# Two-helix minibinder against a putative Chromatiaceae transposase

The surface covered by this binder was a long helical stretch of the target, where leucines and alanines alternated with many charged residues. A partner there had to offer greasy side chains to the first group and suitable charges to the second. The target was a putative transposase from Chromatiaceae, possibly a single domain of it, and the binder was a 74-residue minibinder. All structures and effects described here were computed, not measured: a structure prediction model scored each interface, and the scores were compared.

Target sequence: MSTSYSPELKANLIAKMLPPQSVPVRDLARETQIPKDTLYSWRSRALKARQGTQERPSSGSGERSSGEKFAIVLETATLDDTQLSAYCRRQGLYVHEIMAWRSACEQANAAGSAPVDRTKARADQQRLKALEQELLRKEKALAEAAALLVLQKKVRHWLGDADA

Starting binder sequence: MSELEKVYEELKKSIKELAEYIIWTGKLAAKTPEDSPKGKRVRRVHKRAIDLRFKYMKYAKLVKNLIEEIKAEQ

Computed backbone of the complex, before any changes:
Amino acid sequence: MSTSYSPELKANLIAKMLPPQSVPVRDLARETQIPKDTLYSWRSRALKARQGTQERPSSGSGERSSGEKFAIVLETATLDDTQLSAYCRRQGLYVHEIMAWRSACEQANAAGSAPVDRTKARADQQRLKALEQELLRKEKALAEAAALLVLQKKVRHWLGDADA
Amino acid sequence: MSELEKVYEELKKSIKELAEYIIWTGKLAAKTPEDSPKGKRVRRVHKRAIDLRFKYMKYAKLVKNLIEEIKAEQ
């Protein structure tokens, strides 16, 4: 539920992974740069929904239970960024999920006492604003590339007709 | 031809950059409450980056196909 992927993108990829198209997850992961574990999770959930007969108890197990989340936080506490990314790929998790669970544990225990890194929070906000501007620039650049592609095809078509 | 090849390389470079934006915004989203204005903003940016990268990949494929068509005509 908390994945930030476009609903249109997710639905399209799910449709491709299911029968009759049955596109291999490996190919979609390569093409989209979405981790294989994410795509497998989407396919598994969609297949389960299509069958409609299996249901797991939702108390703590539809998502992960609070005990499972705690165990994962403990297991990952000493991992560096590289090891954490590998762990996430193996377990079908996103790093941002683990960070959210860790933050929740810290808030529950720290009752307003542990200092938050205000400098990092401020830098994160500035970078997010810069990314918004960069996305706008890339949208304009894509529109330019698309226009050039259309023009190139029209010119080649016109020259091809003249030669014919 | 050199112009189309440069456009293709620029598209590929942007696809890699957008992947990094997607990862970073995903990390930030994980530590930001969904209901907060900040949390909504970061998730919007995350979604935009994903959608834009997909469009870039589509157009990169079209540009590559055009380059191959031109080379086949030579």
């Amino acid at each position: 539920m908390s994945t930030s992927y476009s609903p249109e993108l997710k639905a399209n990829l799910i449709a491709k992974m299911l029968p009759p198209q049955s596109v291999p997850v490996r190919d979609l992961a390569r093409e989209t740069q979405i981790p294989k574990d994410t795509l497998y999770s989407w396919r598994s959930r969609a297949l389960k929904a299509r069958q409609g007969t299996q249901e797991r108890p939702s108390s703590g197990s539809g998502e992960r239970s609070s005990g499972e989340k705690f165990a994962i936080v403990l297991e990952t506490a000493t991992l560096d960024d590289t090891q954490l990314s590998a762990y996430c790929r193996r377990q079908g998790l996103y790093v941002h999920e683990i960070m959210a669970w860790r933050s929740a544990c810290e808030q529950a225990n720290a009752a307003g006492s542990a200092p938050v890194d205000r400098t990092k929070a401020r830098a994160d906000q500035q970078r997010l604003k810069a990314l918004e501007q960069e996305l706008l620039r890339k949208e304009k650049a894509l529109a330019e590339a698309a226009a050039l592609l259309v023009l190139q095809k029209k010119v080649r078509h016109w020259l091809g007709d003249a030669d014919a | 031809m050199s112009e189309l090849e440069k456009v293709y390389e620029e598209l590929k470079k942007s696809i890699k950059e957008l992947a990094e934006y997607i990862i970073w915004t995903g990390k930030l989203a994980a530590k930001t409450p969904e209901d907060s204005p900040k949390g909504k903003r970061v998730r919007r940016v995350h979604k935009r980056a994903i959608d834009l990268r997909f469009k870039y990949m589509k157009y990169a494929k079209l540009v590559k196909n055009l380059i191959e068509e031109i080379k086949a005509e030579q």

In the starting model, two binder helices lay along the target. On helix 1, Trp24 contacted the target's Asp124, Arg127, Leu128 and Leu131, while Glu17 formed a salt bridge with Lys138. On helix 2, Val42 and Val45 covered the target's Leu128, Arg41 and Arg48 paired with Glu132 and Glu139, and Tyr59 and Leu66 reached towards the far end, around Ala146 and Leu149. Each variant below was compared with the incumbent, the best design at that point.

## Lys38 to Phe with Leu66 to Phe

The model suggested that changing Lys38 to Phe and Leu66 to Phe, both on helix 2, left affinity for the target higher than before. The pair became the incumbent. Lys38 had made only light contact with the target's Gln125, whereas Phe38 sat against Gln125 and Leu128. Phe66 kept Leu66's contacts with the target's Leu149, Lys153 and Arg156 and added Gln152. The pose shifted, and the binder's Val63 now met Leu149. The larger nonpolar surface probably helped, but the two changes were not separated.

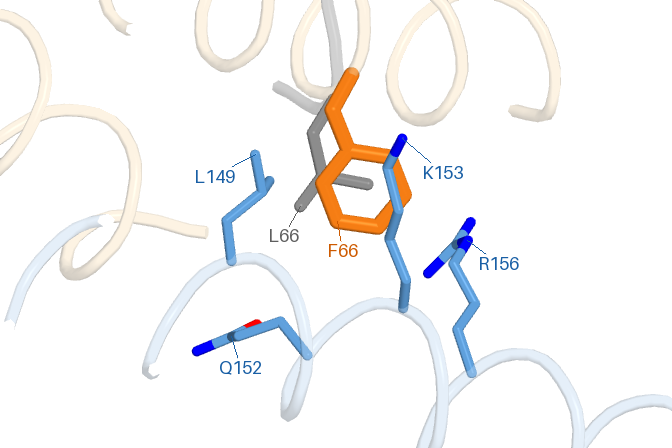
Close-up of Leu66 to Phe, with the old side chain in gray, the new one in orange and the target's Leu149, Gln152, Lys153 and Arg156 in blue. The close-ups each come from a single predicted structure, whose polar contacts are dashed; the text counts only contacts that most of the models share.

## Glu3 to Asp

In this binder, changing Glu3 to Asp near the start of helix 1 was predicted not to alter binding, so the incumbent stayed. Glu3 had only grazed the target's Leu148 and Gln152, and the shorter Asp3 lost even that. The charge was unchanged, and there was probably little contact to lose.

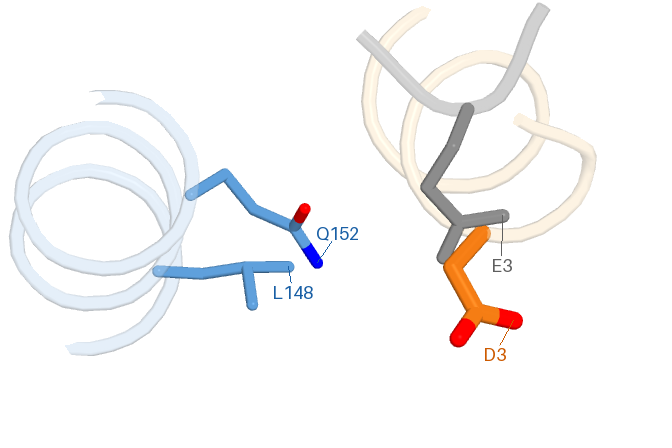
Close-up of Glu3 to Asp beside the target's Leu148 and Gln152.

## Lys55 to Thr

The Lys55 to Thr variant, set against the incumbent, was predicted to be an equivalent binder of the target, and it was not carried forward. Position 55, on helix 2, touched the target's Leu142 with either side chain. The smaller, uncharged Thr seemed sufficient there, and the binder's Glu3 gained contact with Leu148.

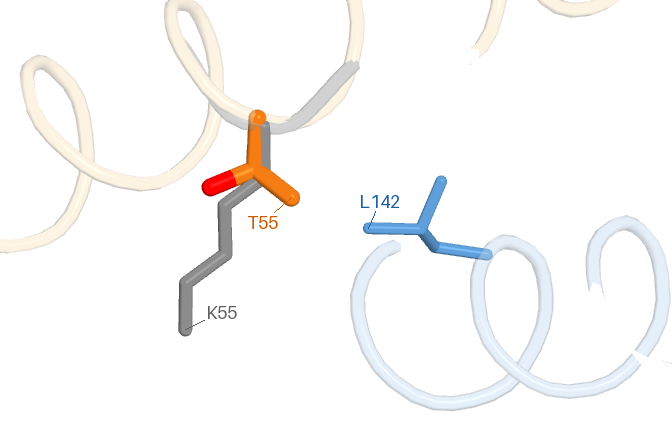
Close-up of Lys55 to Thr beside the target's Leu142, with the old binder laid onto the new pose.

## Leu4 to Tyr with Val45 to Tyr

In terms of predicted binding, changing Leu4 to Tyr on helix 1 and Val45 to Tyr on helix 2 was a step backward from the incumbent, which was kept. Tyr4 still lay against the target's Gln152 and added a hydrogen bond to it. Tyr45 kept contact with Glu132 but exchanged Leu128 for Leu135. The pose shifted, and binder residues Trp24, Arg41 and Val42 lost contacts with Asp124, Glu132 and Leu128 respectively. The bulk of Tyr45 may have disturbed this region, though the two changes came together and neither can be blamed alone.

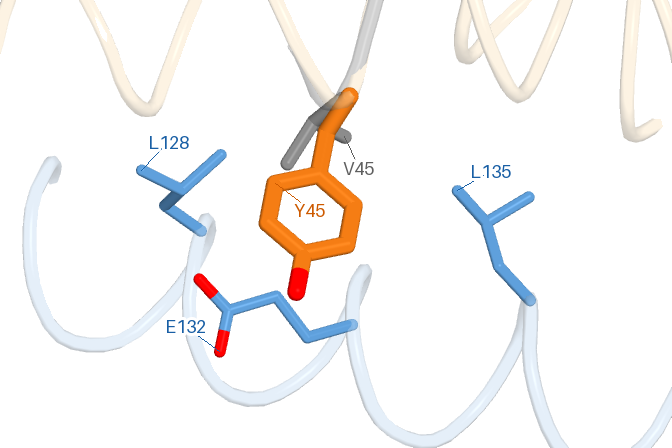
Close-up of Val45 to Tyr beside the target's Leu128, Glu132 and Leu135, with the old binder laid onto the new pose.

## Leu28 to Met

The model suggested that changing Leu28 to Met left affinity for the target where it was, and the incumbent stayed. Leu28, on helix 1, had rested against the target's Asp124, and Met28 made only slight contact with it. Elsewhere the binder's Tyr21 gained Leu135. An acidic residue probably offers little to either nonpolar side chain.

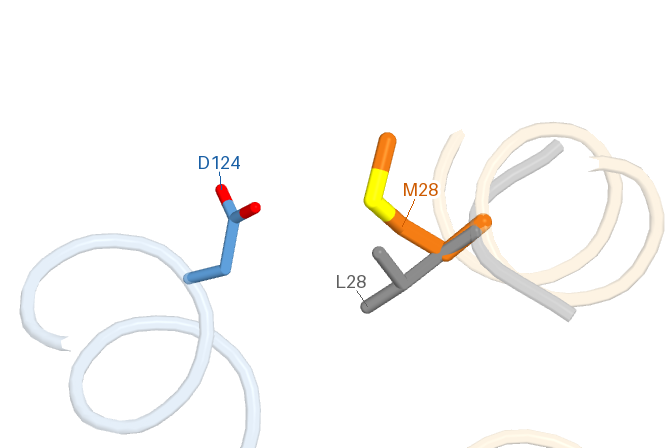
Close-up of Leu28 to Met beside the target's Asp124.

## Tyr59 to Phe

In this binder, changing Tyr59 to Phe on helix 2 was predicted not to alter binding, and the change was dropped. Phe59 kept the target's Leu142 and Ala146 and added Ala145 and Leu149. However, the pose shifted, and binder residues Ser14, Lys55 and Val63 lost contacts with Lys138, Leu142 and Leu149. The local gains may have been offset by these losses.

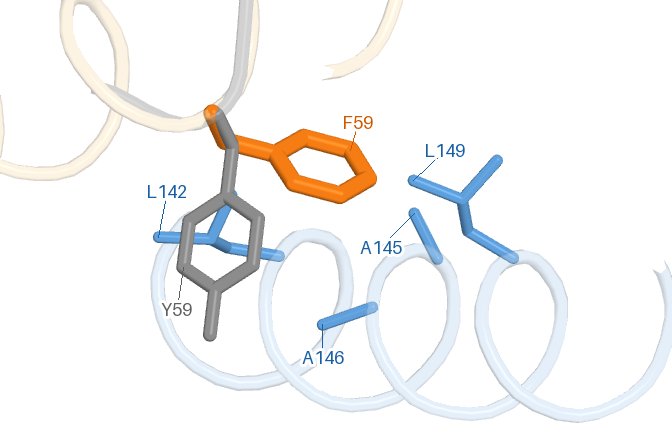
Close-up of Tyr59 to Phe beside the target's Leu142, Ala145, Ala146 and Leu149, with the old binder laid onto the new pose.

## Glu73 to Tyr

The Glu73 to Tyr variant, set against the incumbent, was predicted to be an equivalent binder of the target, and was not kept. Glu73, near the end of helix 2, had formed a salt bridge with the target's Arg156, while Tyr73 had no lasting contact. The binder's Phe66 and Ile70 also met Arg156, which may be why the loss mattered so little.

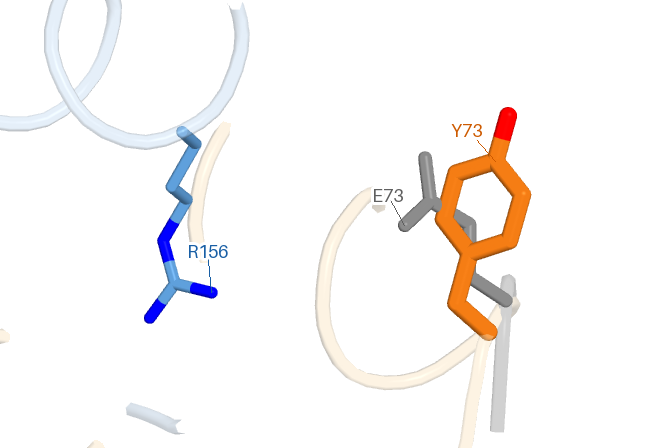
Close-up of Glu73 to Tyr beside the target's Arg156.

## Tyr59 to Gln

In terms of predicted binding, changing Tyr59 to Gln was an improvement over the incumbent, and this variant took its place. Gln59 touched the same target residues as Tyr59, Leu142 and Ala146, and the binder's Glu3 gained contact with Leu148. These contacts do not clearly explain the gain. At most, they suggest that an aromatic ring was not needed at this position.

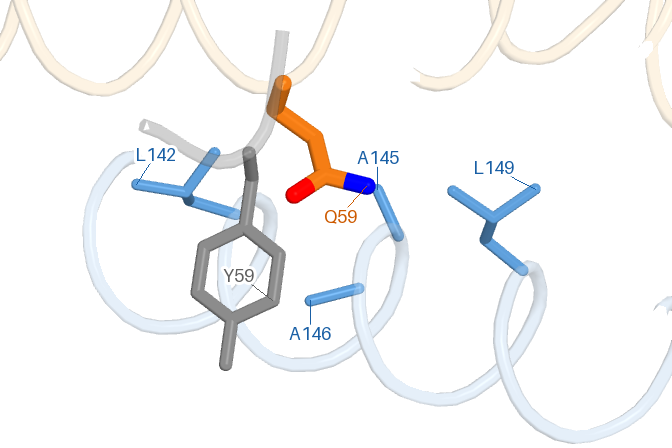
Close-up of Tyr59 to Gln beside the target's Leu142, Ala145, Ala146 and Leu149.

## Glu9 to Leu

The model suggested that changing Glu9 to Leu on helix 1 left affinity for the target where it was, so the incumbent remained. Neither side chain had a lasting contact with the target. The pose shifted, but removing a charge so far from any partner probably had little direct effect.

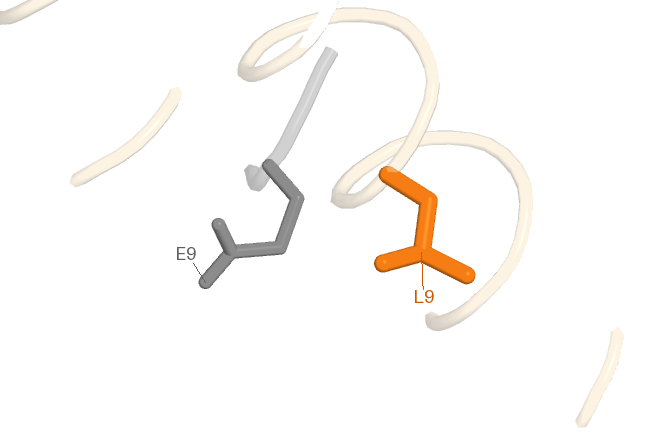
Close-up of Glu9 to Leu, with no target residue near enough to be drawn.

## Tyr56 to Phe

In this binder, changing Tyr56 to Phe on helix 2 was predicted not to alter binding, and it was not adopted. The side chain of Tyr56 had hydrogen-bonded to the backbone of the target's Lys138. Phe56 lost that bond but still lay against Lys138 and Leu142, so the retained ring contact may have been enough. The binder's Val63 lost Leu149.

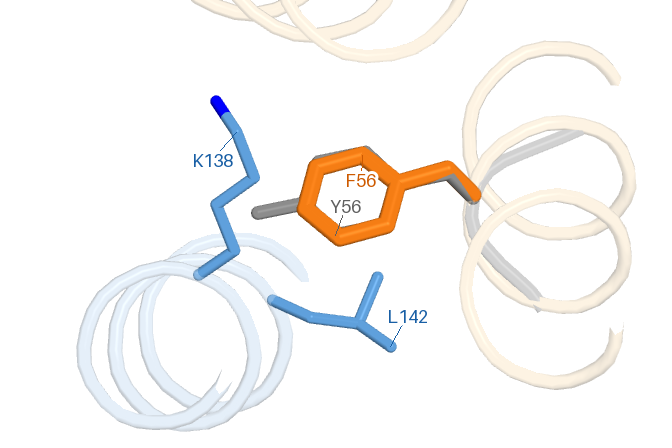
Close-up of Tyr56 to Phe beside the target's Lys138 and Leu142, with the old binder laid onto the new pose.

## Val63 to Ile

The Val63 to Ile variant, set against the incumbent, was predicted to be an equivalent binder of the target, and the incumbent stayed. Both side chains, on helix 2, sat against the target's Leu149. On helix 1, Leu4 and Leu11 gained Leu148 and Ala145, while Glu3 lost Leu148 and Glu17 lost some contact with Lys138. The slightly larger nonpolar group apparently added little.

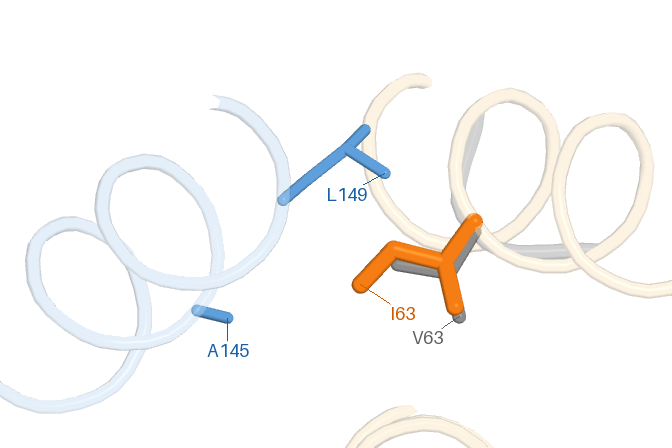
Close-up of Val63 to Ile beside the target's Ala145 and Leu149, with the old binder laid onto the new pose.

## Leu11 to Met with Glu73 to Lys

In terms of predicted binding, changing Leu11 to Met on helix 1 and Glu73 to Lys on helix 2 was neither a gain nor a loss relative to the incumbent, which was retained. Met11 settled against the target's Ala145, where Leu11 had made only faint contact with Leu142 and Ala145. Lys73 replaced a salt bridge to Arg156 with a like charge nearby. That should be unfavorable, but the pair does not show whether one change masked the other.

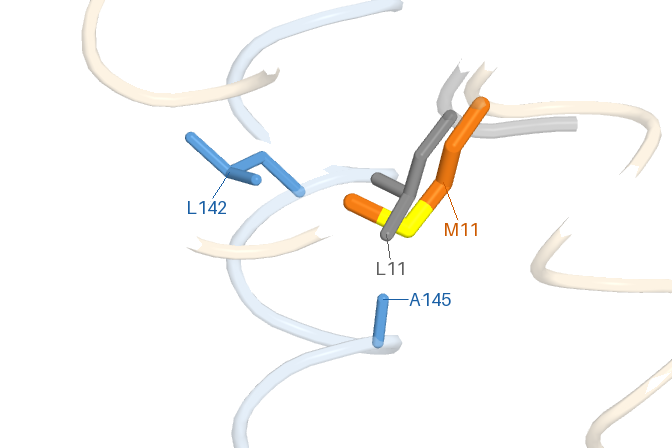
Close-up of Leu11 to Met beside the target's Leu142 and Ala145.

## Val7 to Thr with Val45 to Thr

The model suggested that changing Val7 to Thr on helix 1 and Val45 to Thr on helix 2 left affinity for the target where it was, and neither change was kept. Thr7, like Val7, only skimmed the target's Ala145 and Leu148. Thr45 still met Leu128, added Leu131 and hydrogen-bonded to Glu132, while the binder's Val42 lost Leu128. The new polar contact may have balanced the reduced nonpolar character.

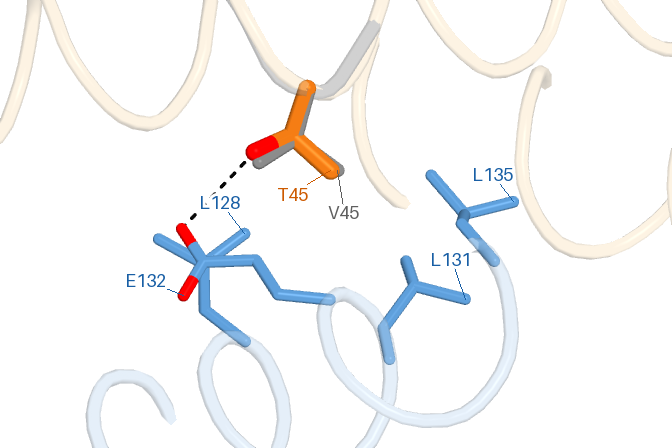
Close-up of Val45 to Thr beside the target's Leu128, Leu131, Glu132 and Leu135, with the old binder laid onto the new pose.

## Leu18 to Met

In this binder, changing Leu18 to Met on helix 1 was predicted not to alter binding, and the incumbent held. Met18 kept the target's Lys138 and added Leu135, which the binder's Tyr21 also gained, while Glu17 lost some contact with Lys138. One nonpolar side chain had replaced another, so a small effect is unsurprising.

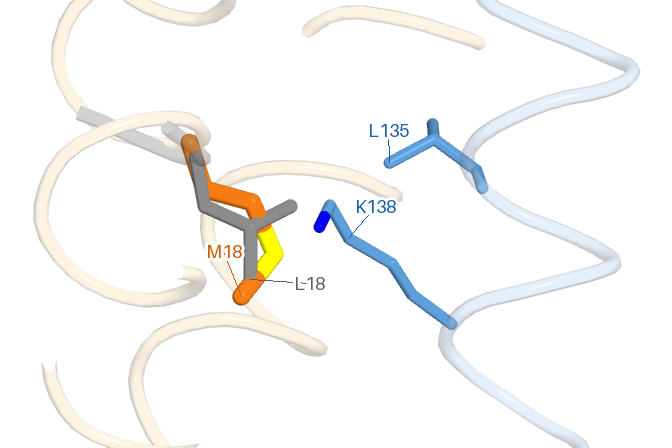
Close-up of Leu18 to Met beside the target's Leu135 and Lys138.

## Glu17 to Asp

The Glu17 to Asp variant, set against the incumbent, was predicted to be an equivalent binder of the target, and was not carried forward. On helix 1, Asp17 kept the salt bridge with the target's Lys138, as well as the nearby like charge of Glu134. The preserved negative charge probably explains the similarity. The binder's Val63 lost Leu149.

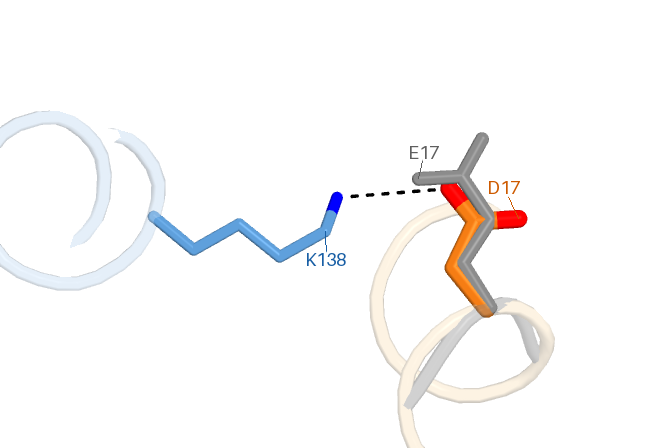
Close-up of Glu17 to Asp beside the target's Lys138, with the old binder laid onto the new pose.

## Val42 to Thr with Val45 to Thr

In terms of predicted binding, changing Val42 and Val45 to Thr, both on helix 2, was neither a gain nor a loss relative to the incumbent, which stayed. Thr42 had only a weak hold on the target's Leu128. Thr45 kept Leu128 and Glu132 and added a hydrogen bond to Glu132, which may have compensated.

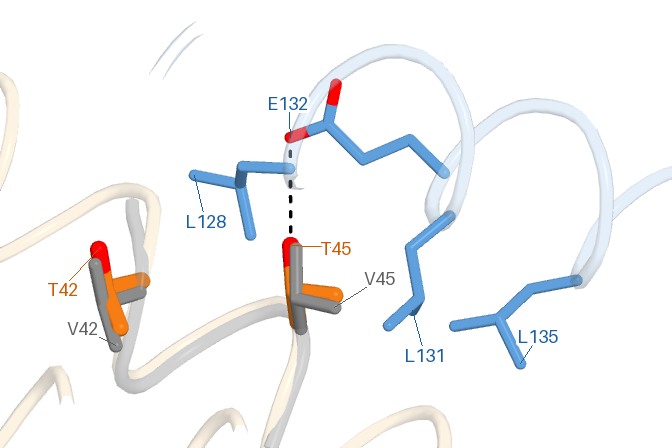
Close-up of Val42 to Thr and Val45 to Thr beside the target's Leu128, Leu131, Glu132 and Leu135.

## Val42 to Thr

The model suggested that changing Val42 to Thr alone left affinity for the target where it was, so Val42 remained. Contact with the target's Leu128 again weakened, and the binder's Glu3 lost Leu148. Other binder residues, including Trp24 and Phe38, also covered Leu128, which may have limited the cost.

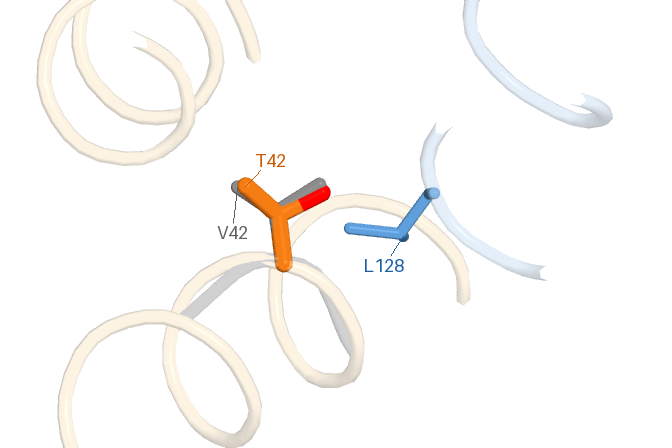
Close-up of Val42 to Thr beside the target's Leu128, with the old binder laid onto the new pose.

## Tyr21 to Asp

In this binder, changing Tyr21 to Asp on helix 1 was predicted not to alter binding, and the incumbent was kept. Asp21 held on to the target's Leu131 but lost Glu134 and Lys138. Ser14 lost its hydrogen bond to Lys138, and Glu17 some of its contact there. In return, the binder's Lys31 formed a salt bridge with Asp124 and Val45 reached Leu131, which may have offset the losses.

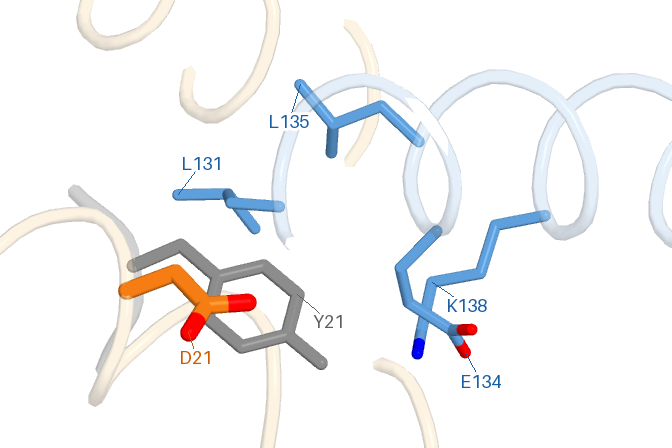
Close-up of Tyr21 to Asp beside the target's Leu131, Glu134, Leu135 and Lys138.

## The final design

The best design overall carried Lys38 to Phe, Leu66 to Phe and Tyr59 to Gln. It was predicted to bind far better than the starting binder, with a confidently modelled interface. Whether it binds in reality is unknown.

Final binder sequence: MSELEKVYEELKKSIKELAEYIIWTGKLAAKTPEDSPFGKRVRRVHKRAIDLRFKYMKQAKLVKNFIEEIKAEQ

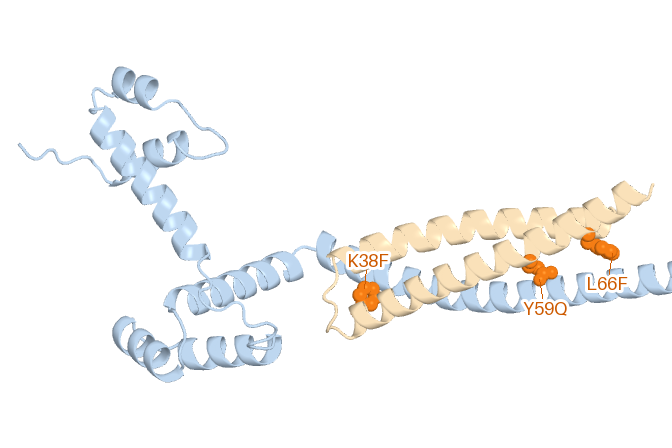
The whole final complex, with the target in pale blue, the binder in pale orange and the side chains that differ from the start as orange spheres.

## What this target wants from a binder

The predictions favored aromatic side chains at binder positions 38 and 66, against the target's Leu128 and Leu149 regions, though these were only tested together. At position 59, they favored Gln over Tyr, while Phe brought no gain. A polar side chain can therefore suit a spot beside Leu142 and Ala146, for reasons the contacts leave open.

Along the rest of the interface, modest nonpolar side chains served at positions 18, 28 and 63, and position 56 did not need its hydroxyl. Positions 42 and 45 accepted Thr as well as Val. Tyr at 45 is best avoided for now, with the caution that it was tried only alongside Tyr at 4.

For charges, an acidic residue at 17 suited the target's Lys138, and either Glu or Asp served. Arg41 and Arg48 faced Glu132 and Glu139 sensibly but were never varied, nor was the broad contact made by Trp24. The salt bridge from Glu73 to Arg156 looked dispensable, and Asp at 21 was tolerated. A lost contact was thus a poor guide by itself: the predictions favored judging each change by the whole interface.